# Side-chain swaps in an antibody Fv against a YlxR domain-containing protein

Our target is a YlxR domain-containing protein from the Terrabacteria group: MMKKIPLRKCVVTGEQFPKQELLRVVKTPTGEIHVDLSGRANGHGAYLKKETSVVKLAQKNKALERAFKMKIEESVYEEILRAVQ

We start from this Fv, with its heavy chain (HC) and light chain (LC) each numbered sequentially: VH: QVQLVQSGAEVKKPGASVKVSCKAFGYTFTDYYMHWVRQAPGQGLEWVGWINAKKGIARYAQKFQGRVTMTRDTSISTAYMELSRLRSDDTAVYYCAREDKDNPYVLGSWGQGTMVTVSS VL: DIQMTQSPSSVSASVGDRVTIACQASQYVSIAVNWYQQRPGKAPQLLIYKASTLHSGVPSRFSGSGSGTDFTLTINSLQPEDFATYYCQQFQYGSITFGGGTKLEIK

Predicted starting complex, target first:
């Protein structure tokens, strides 16, 4: 039995990983940004490695701002940090 | 030992603002997130938001975005929630609740609640 | 937002009975569900977190189960002090909602 595991790019490192190894951050159809631990929330997904250093670098380099083309509040990055710790 | 003591009841007119305080005892205030949850009379619980006590960074439920501000004063171990442009449907008991250290979004300790009544 | 639907909205039972309260999420939430008890005139108190883990000091007659979208709180051998309203709460980081509550009245 062959299982096809979707790959996603970490928006910080640029490397691809199985989706399960990444933290999904979703921009919902209404424009809200939040962590999606289920992987099933509706919306545009951006993915990061589940590491504090990667999240801090994402914030410094504005990786999610580029991915979502909008300002990302500090509280969103705080929520992401909570999810990887 | 953990205790959260909130400020007293408030009566406000529509359009005013209210600031509720929550003083923490029995633990290191800056090590924990503080949540605010409200309950209108005869109704269920509604989450308002959280604040990181150390950093002062807060996140609000979308319904309250633009009307709520959460702050804290670490020197007196006190969290605050301010709600502006009050309406009659903001009448509720407002609770502070401390998040568990190891389990995000698990609210293990609650204040006694602060009744805020908004009436003309 | 993820909706949490509780049923029944109220229940009347006798001391010693077994009571089960249901909570259904509108989307998959894994085990990210907590349960709270609120006695009349009091603040809520945590009973169960992450679907099935009993909070410290909570009597063993309380138990929780479920994953995905369907969750239950069970009270075995109901006691007079269990007269309260019970709330489920989902937490998928950045989305917190409570169920509408289930009022438990003891005959």
């Amino acid at each position: 039995m062959m299982k096809k595991i979707p790959l996603r790019k970490c928006v910080v490192t640029g490397e691809q990983f199985p989706k399960q190894e990444l933290l999904r951050v979703v921009k919902t159809p209404t424009g809200e940004i939040h962590v999606d631990l289920s992987g099933r929330a509706n919306g545009h997904g951006a993915y990061l490695k589940k590491e504090t250093s990667v999240v801090k670098l994402a914030q410094k380099n504005k990786a999610l701002e580029r991915a979502f083309k909008m300002k990302i509040e500090e509280s969103v990055y705080e929520e992401i940090l909570r999810a990887v710790q | 030992q953990v205790q959260l003591v909130q400020s007293g009841a408030e009566v406000k007119k529509p359009g005013a603002s209210v600031k509720v305080s929550c003083k923490a005892f029995g633990y290191t205030f800056t090590d924990y997130y503080m949540h605010w949850v409200r309950q209108a009379p005869g109704q269920g619980l509604e989450w308002v938001g959280w604040i990181n006590a150390k950093k002062g960074i807060a996140r609000y439920a979308q319904k309250f975005q633009g009307r709520v501000t959460m702050t804290r004063d670490t020197s007196i171990s006190t969290a605050y929630m301010e709600l502006s442009r009050l309406r009659s449907d903001d009448t509720a008991v407002y609770y502070c609740a401390r998040e568990d250290k190891d389990n995000p979004y698990v609210l293990g300790s609650w204040g006694q609640g602060t009744m805020v009544t908004v009436s003309s | 937002d993820i909706q949490m639907t509780q049923s029944p909205s109220s229940v009347s039972a006798s001391v010693g009975d077994r009571v089960t309260i249901a909570c259904q999420a509108s989307q998959y939430v894994s085990i990210a569900v907590n349960w709270y008890q609120q006695r009349p005139g009091k603040a809520p108190q945590l009973l169960i977190y992450k679907a099935s883990t009993l909070h410290s000091g909570v009597p063993s007659r309380f138990s929780g189960s479920g994953s995905g979208t369907d969750f239950t709180l069970t009270i075995n051998s109901l006691q007079p002090e269990d007269f309260a309203t019970y709330y489920c709460q989902q937490f998928q980081y950045g989305s917190i909602t409570f169920g509408g509550g289930t009022k438990l009245e003891i005959k």

Every structure and change in binding we discuss is a computer prediction, with nothing measured at the bench.

## HC Tyr105 to Arg, LC Tyr28 to Arg and LC Tyr93 to His

We begin by swapping HC Tyr105 to Arg, LC Tyr28 to Arg and LC Tyr93 to His, and the combination is predicted to be damaging. HC Tyr105 rests against target Arg82. Its replacement forms a salt bridge with target Glu79 but puts a positive charge beside Arg82. LC Arg28 only grazes target Ser38 and Arg40, where the tyrosine packs, while LC His93 gains contact with target His34.

Lost aromatic packing and charge repulsion are plausible costs, though we cannot separate them. The starting design remains the template, our best design so far.

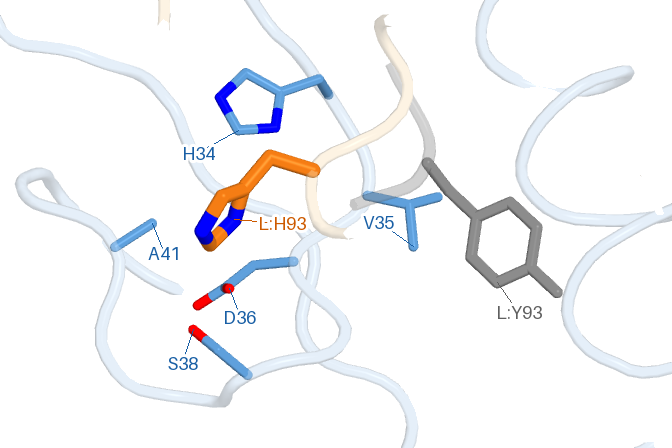
LC Tyr93 to His near target His34 and Val35, with the old binder laid onto the new pose, the old side chain gray, the new one orange and the target blue. In every panel, a dashed line is a polar contact in that particular model; only those that persist from model to model count as bonds in the text.

## LC Gln92 to Asn

Shortening LC Gln92 to Asn is predicted to be tolerated, with essentially no change. Glutamine touches target Leu37 and hydrogen bonds to the backbone of Ser38. Asparagine contacts both loop residues and bonds to both backbones. The extra contacts bring no clear benefit, so the template keeps glutamine.

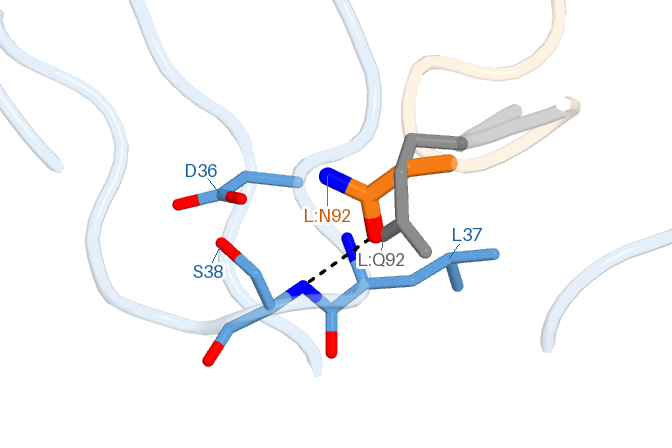
LC Gln92 to Asn beside target Asp36, Leu37 and Ser38.

## HC Tyr33 to Lys, HC Tyr105 to Phe and LC Tyr93 to Ile

Next come HC Tyr33 to Lys, HC Tyr105 to Phe and LC Tyr93 to Ile, together predicted to be severely damaging. In the template, HC Tyr33 hydrogen bonds to target Glu78, and both HC tyrosines lean on target Arg82. The variant cannot be placed reliably on the target, so we can neither read its contacts nor blame a particular swap.

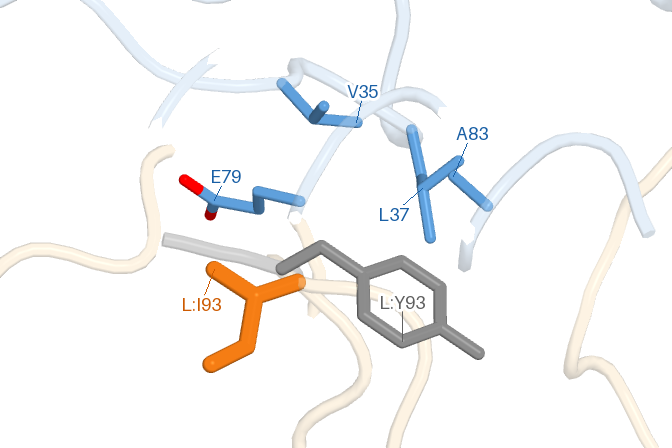
LC Tyr93 to Ile, shown with target Val35, Leu37 and Glu79.

## LC Ser52 to Lys

Changing LC Ser52 to Lys is predicted to be neutral. Neither side chain, here in the second LC binding loop, makes lasting contact with the target, which probably explains why the added charge matters so little. We keep the template.

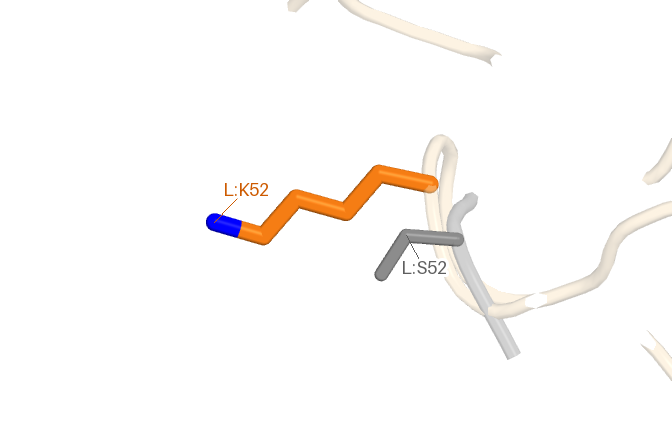
LC Ser52 to Lys, with no target residue near enough to draw.

## HC Arg59 to Tyr

With HC Arg59 to Tyr, the predicted effect is damaging. The arginine forms a salt bridge with target Glu79, hydrogen bonds to the backbone of Ile33 and lies against Ser75. Tyrosine retains only the Ser75 contact, although HC Trp50 now touches target Arg82. This acidic spot seems to prefer a long, positive hydrogen-bond donor, and arginine stays.

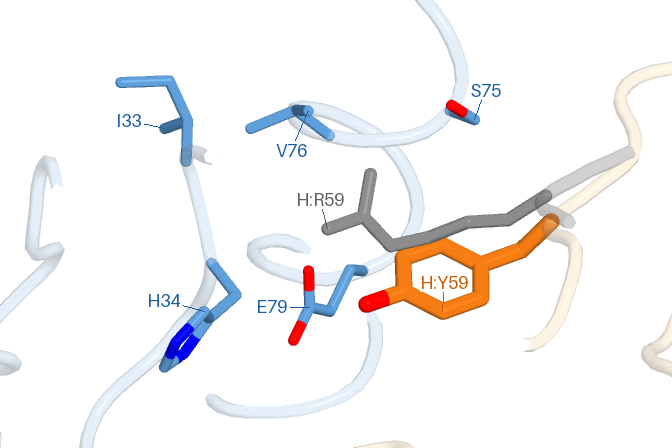
HC Arg59 to Tyr among target Ile33, Ser75 and Glu79.

## LC Ser30 to Gly, LC Gln92 to Asn and LC Gly94 to Ala

This step combines LC Ser30 to Gly, LC Gln92 to Asn and LC Gly94 to Ala, and is predicted to be advantageous. LC Asn92 now hydrogen bonds to the side chains of target Asp36 and Ser38 as well as the loop's backbone. LC Ala94 settles against target Glu79, which glycine hardly reaches, and LC Gly30 just brushes target Ser38. Nearby, LC Gln27, Phe91 and Tyr93 gain contacts with target Asn42, Leu37 and Val26, respectively.

Asparagine alone makes no difference, so the gain presumably involves its companions, perhaps by reseating the LC loops. All three swaps enter the template.

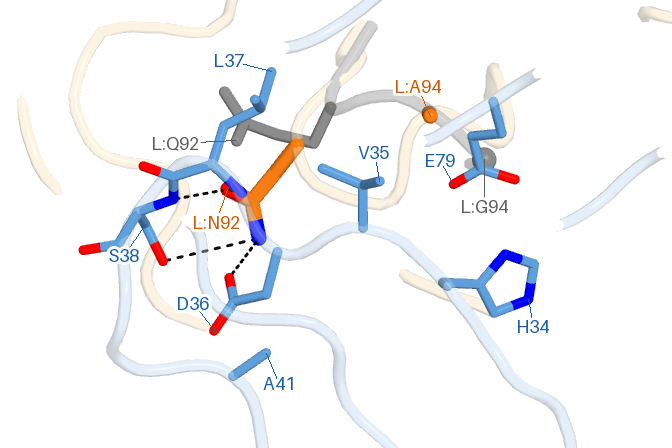
LC Gln92 to Asn and LC Gly94 to Ala with target Asp36, Leu37, Ser38 and Glu79.

## HC Lys55 to Tyr, LC Gln27 to Phe and LC Ser95 to Leu

Swapping HC Lys55 to Tyr, LC Gln27 to Phe and LC Ser95 to Leu is predicted to be damaging. HC position 55 loses its salt bridge to target Glu78. LC Phe27 still touches target Asn42 but lacks glutamine's hydrogen bond to its backbone. LC Leu95 sits more fully against target His34, apparently too little to repay the lost polar interactions. None is carried forward.

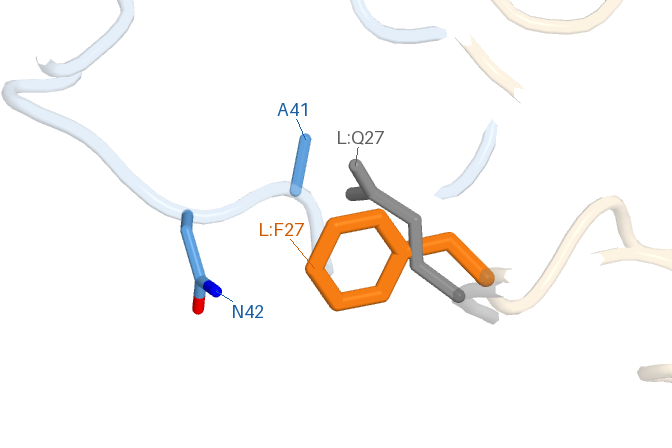
LC Gln27 to Phe next to target Ala41 and Asn42.

## HC Tyr33 to Lys, LC Tyr93 to Lys and LC Ala94 to Tyr

Taken together, HC Tyr33 to Lys, LC Tyr93 to Lys and LC Ala94 to Tyr are predicted to be highly damaging. In the template, HC Tyr33 and LC Ala94 meet the target helix, while LC Tyr93 spans target Val26, Thr28, His34 and Ala41. The variant's placement is too uncertain to tell us which change matters most, and the template stands.

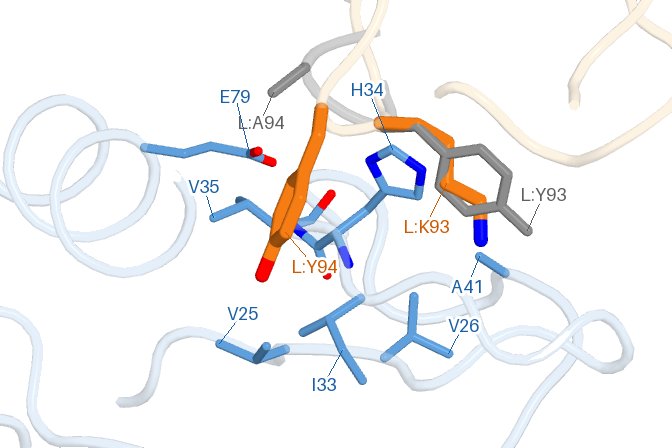
LC Tyr93 to Lys and LC Ala94 to Tyr, laid onto the earlier design's pose near target Val26, His34 and Glu79.

## LC Gly30 to Asp, LC Tyr93 to Leu and LC Ala94 to Gly

For LC Gly30 to Asp, LC Tyr93 to Leu and LC Ala94 to Gly, the prediction is a damaging change. LC Asp30 meets target Ser38, LC Leu93 uses its backbone to bond with target His34 and Val35, and LC Gly94 trades packing against target Glu79 for a backbone hydrogen bond. Meanwhile, LC Gln27 and Asn92 lose bonds to the target's backbone. The rearranged network may fit less well, and we leave it behind.

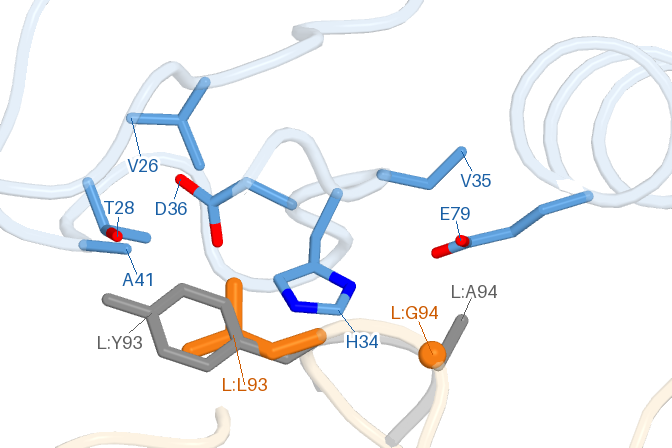
LC Tyr93 to Leu and LC Ala94 to Gly with target His34, Val35 and Glu79.

## LC Asn92 to Asp

LC Asn92 to Asp preserves shape, yet is predicted to be damaging. The amide's hydrogen bonds to target Asp36 and Ser38 disappear, and a negative charge now sits near Asp36. LC Gln27 and Tyr93 lose contacts too. Repulsion and the missing donor are the likely causes, so asparagine stays.

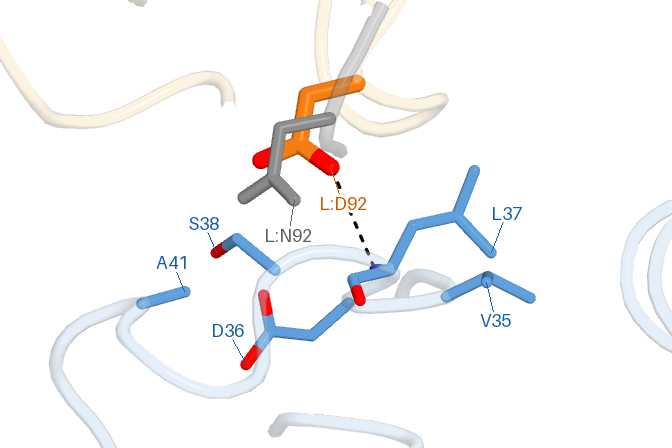
LC Asn92 to Asp facing target Asp36, Leu37 and Ser38.

## LC Ala32 to Leu

Enlarging LC Ala32 to Leu is predicted to be advantageous. Alanine, in the first LC binding loop, has no consistent contact, whereas leucine reaches target Leu37 and Ser38. HC Pro104 also gains contact with target Arg82. Covering the hydrophobic Leu37 plausibly outweighs a lost hydrogen bond between LC Asn92 and target Asp36. Leucine joins the template.

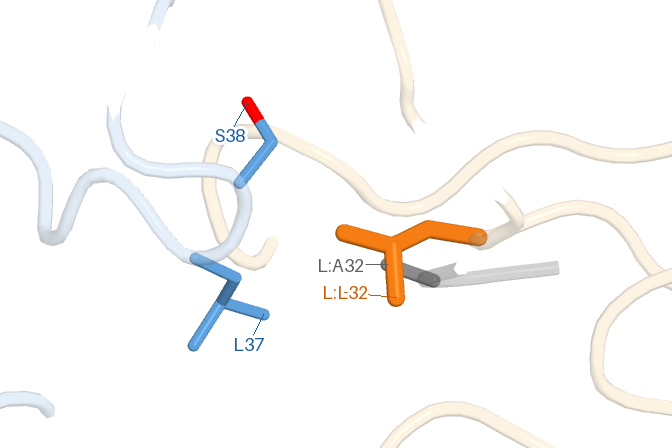
LC Ala32 to Leu beside target Leu37 and Ser38.

## HC Tyr33 to Ile

On its own, HC Tyr33 to Ile is predicted to be damaging. Isoleucine still touches target Arg82 but gives up both the packing and the hydrogen bond with Glu78. Tyrosine's ring and hydroxyl appear to serve both helix residues at once, and we retain it.

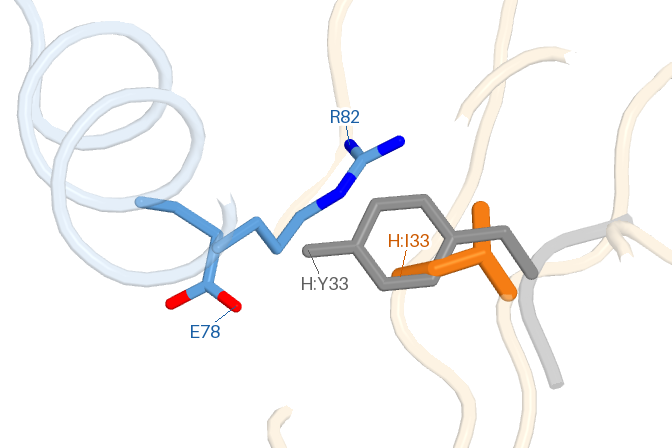
HC Tyr33 to Ile with target Glu78 and Arg82.

## LC Tyr93 to Ile

Now we take LC Tyr93 to Ile by itself, and it is predicted to be advantageous. Tyrosine touches target Val26, Thr28, His34 and Ala41, with hydrogen bonds to His34 and the Asn42 backbone. Isoleucine simply lies against His34, so the contacts do not explain the gain.

It enters the template. Notice that this same swap belongs to a severely damaging trio earlier, so a group's outcome need not apply to each member.

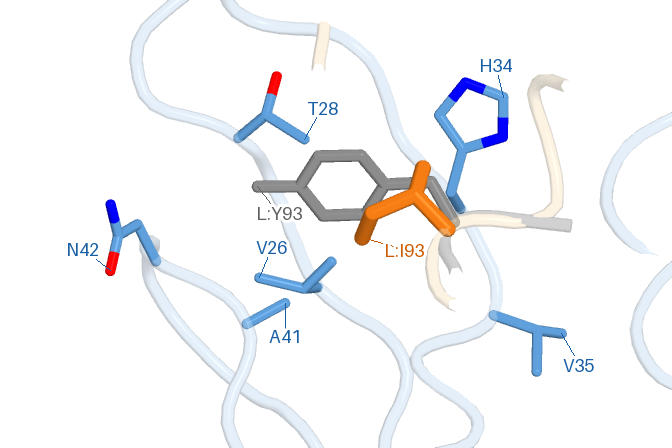
LC Tyr93 to Ile among target Val26, Thr28, His34 and Asn42.

## LC Ala94 to Leu

The swap of LC Ala94 to Leu is predicted to be damaging. Leucine keeps the contact with target Glu79 and adds Val35 and Leu37, but HC Arg59 stops packing against target His34. The extra bulk may disturb the neighboring fit, and alanine remains.

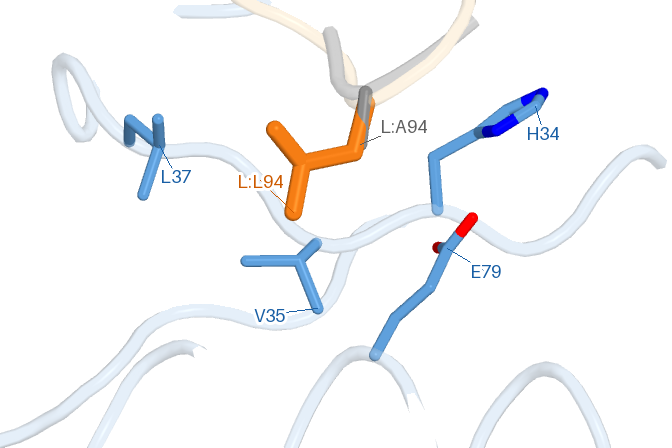
LC Ala94 to Leu near target His34, Val35, Leu37 and Glu79.

## LC Asn92 to Leu

When we change LC Asn92 to Leu, the predicted damage is large. The main-chain bond to target Leu37 survives, and leucine touches Ser38 and Ala41. However, this template's asparagine hydrogen bonds to target Asp36 and Ser38, which a hydrocarbon side chain cannot do. The site seems to need a neutral polar group, so we keep asparagine.

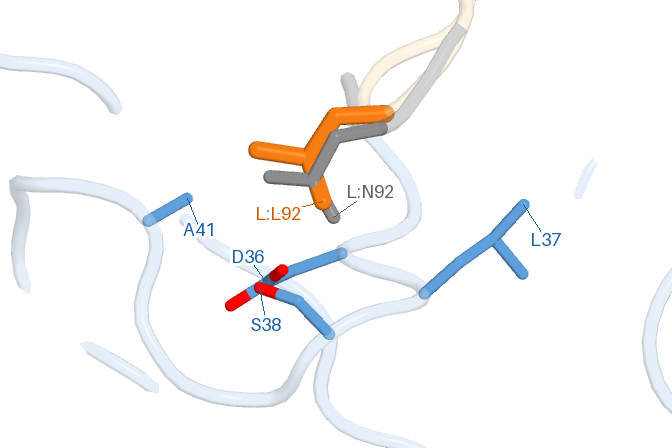
LC Asn92 to Leu with target Asp36, Leu37, Ser38 and Ala41.

## HC Tyr33 to Asp

HC Tyr33 to Asp comes out as damaging in the prediction. Aspartate gains a salt bridge with target Arg82 but abandons Glu78. As with isoleucine, engaging Arg82 alone appears insufficient, and the template is unchanged.

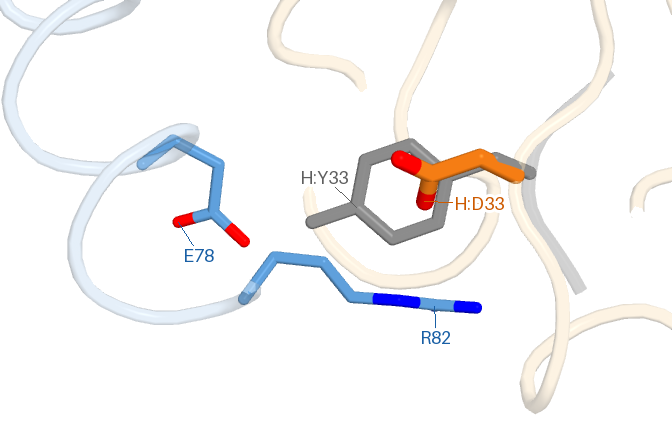
HC Tyr33 to Asp beside target Glu78 and Arg82.

## HC Pro104 to Arg, LC Ala94 to Gln and LC Ser95 to Thr

Combining HC Pro104 to Arg, LC Ala94 to Gln and LC Ser95 to Thr is predicted to be strongly damaging. Where proline skims target Arg82, arginine brings a like charge. LC Gln94 echoes leucine, reaching target Val35 and Leu37 while HC Arg59 loses its packing against target His34. LC Thr95 touches His34 as serine does. Repulsion and crowding may both contribute, and we adopt none of these swaps.

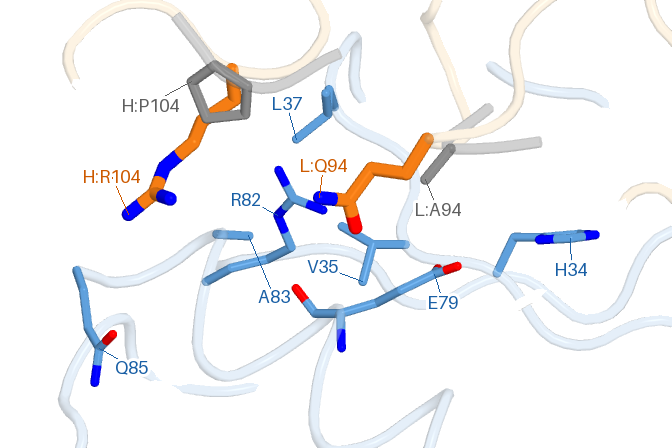
LC Ala94 to Gln and HC Pro104 to Arg with target Val35, Leu37, Glu79 and Arg82.

## LC Ser30 to Gly, Ala32 to Leu, Gln92 to Asn, Tyr93 to Ile and Gly94 to Ala

Our best design carries these five LC swaps, has a confidently modelled interface, and is predicted to bind far better than the start: VH: QVQLVQSGAEVKKPGASVKVSCKAFGYTFTDYYMHWVRQAPGQGLEWVGWINAKKGIARYAQKFQGRVTMTRDTSISTAYMELSRLRSDDTAVYYCAREDKDNPYVLGSWGQGTMVTVSS VL: DIQMTQSPSSVSASVGDRVTIACQASQYVGILVNWYQQRPGKAPQLLIYKASTLHSGVPSRFSGSGSGTDFTLTINSLQPEDFATYYCQQFNIASITFGGGTKLEIK

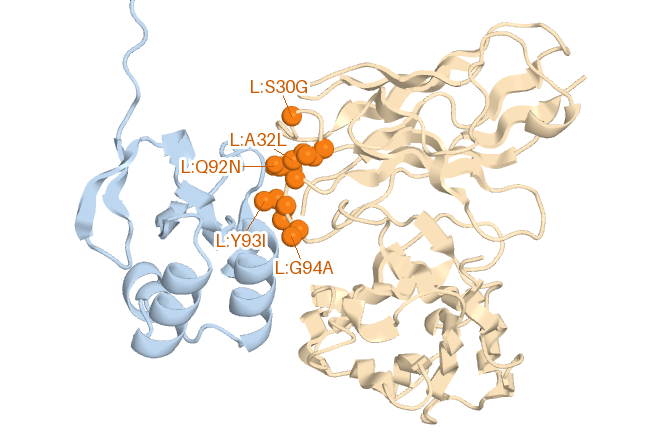
The whole final complex, with the target pale blue, the binder pale orange and the side chains that differ from the start as orange spheres.

So what does this target want? Along its helix, the predictions favor the original HC residues: Tyr33 spanning target Glu78 and Arg82, positive Lys55 and Arg59 pairing with target Glu78 and Glu79, and aromatic Tyr105 against target Arg82. HC Trp50, Asn52, Ile57 and Glu99 also meet this helix, though no step tests them.

Along the target's strand and loop from His34 to Ser38, they favor a neutral amide at LC 92, hydrophobic leucine at LC 32 and isoleucine at LC 93. Next door, a small alanine at LC 94 suits target Glu79.

They argue against bulk at LC 94, like charges beside target Asp36 or Arg82, and giving up the polar bonds to target Glu78, Glu79 and Ser38. Extra contacts alone are no guarantee of better predicted binding.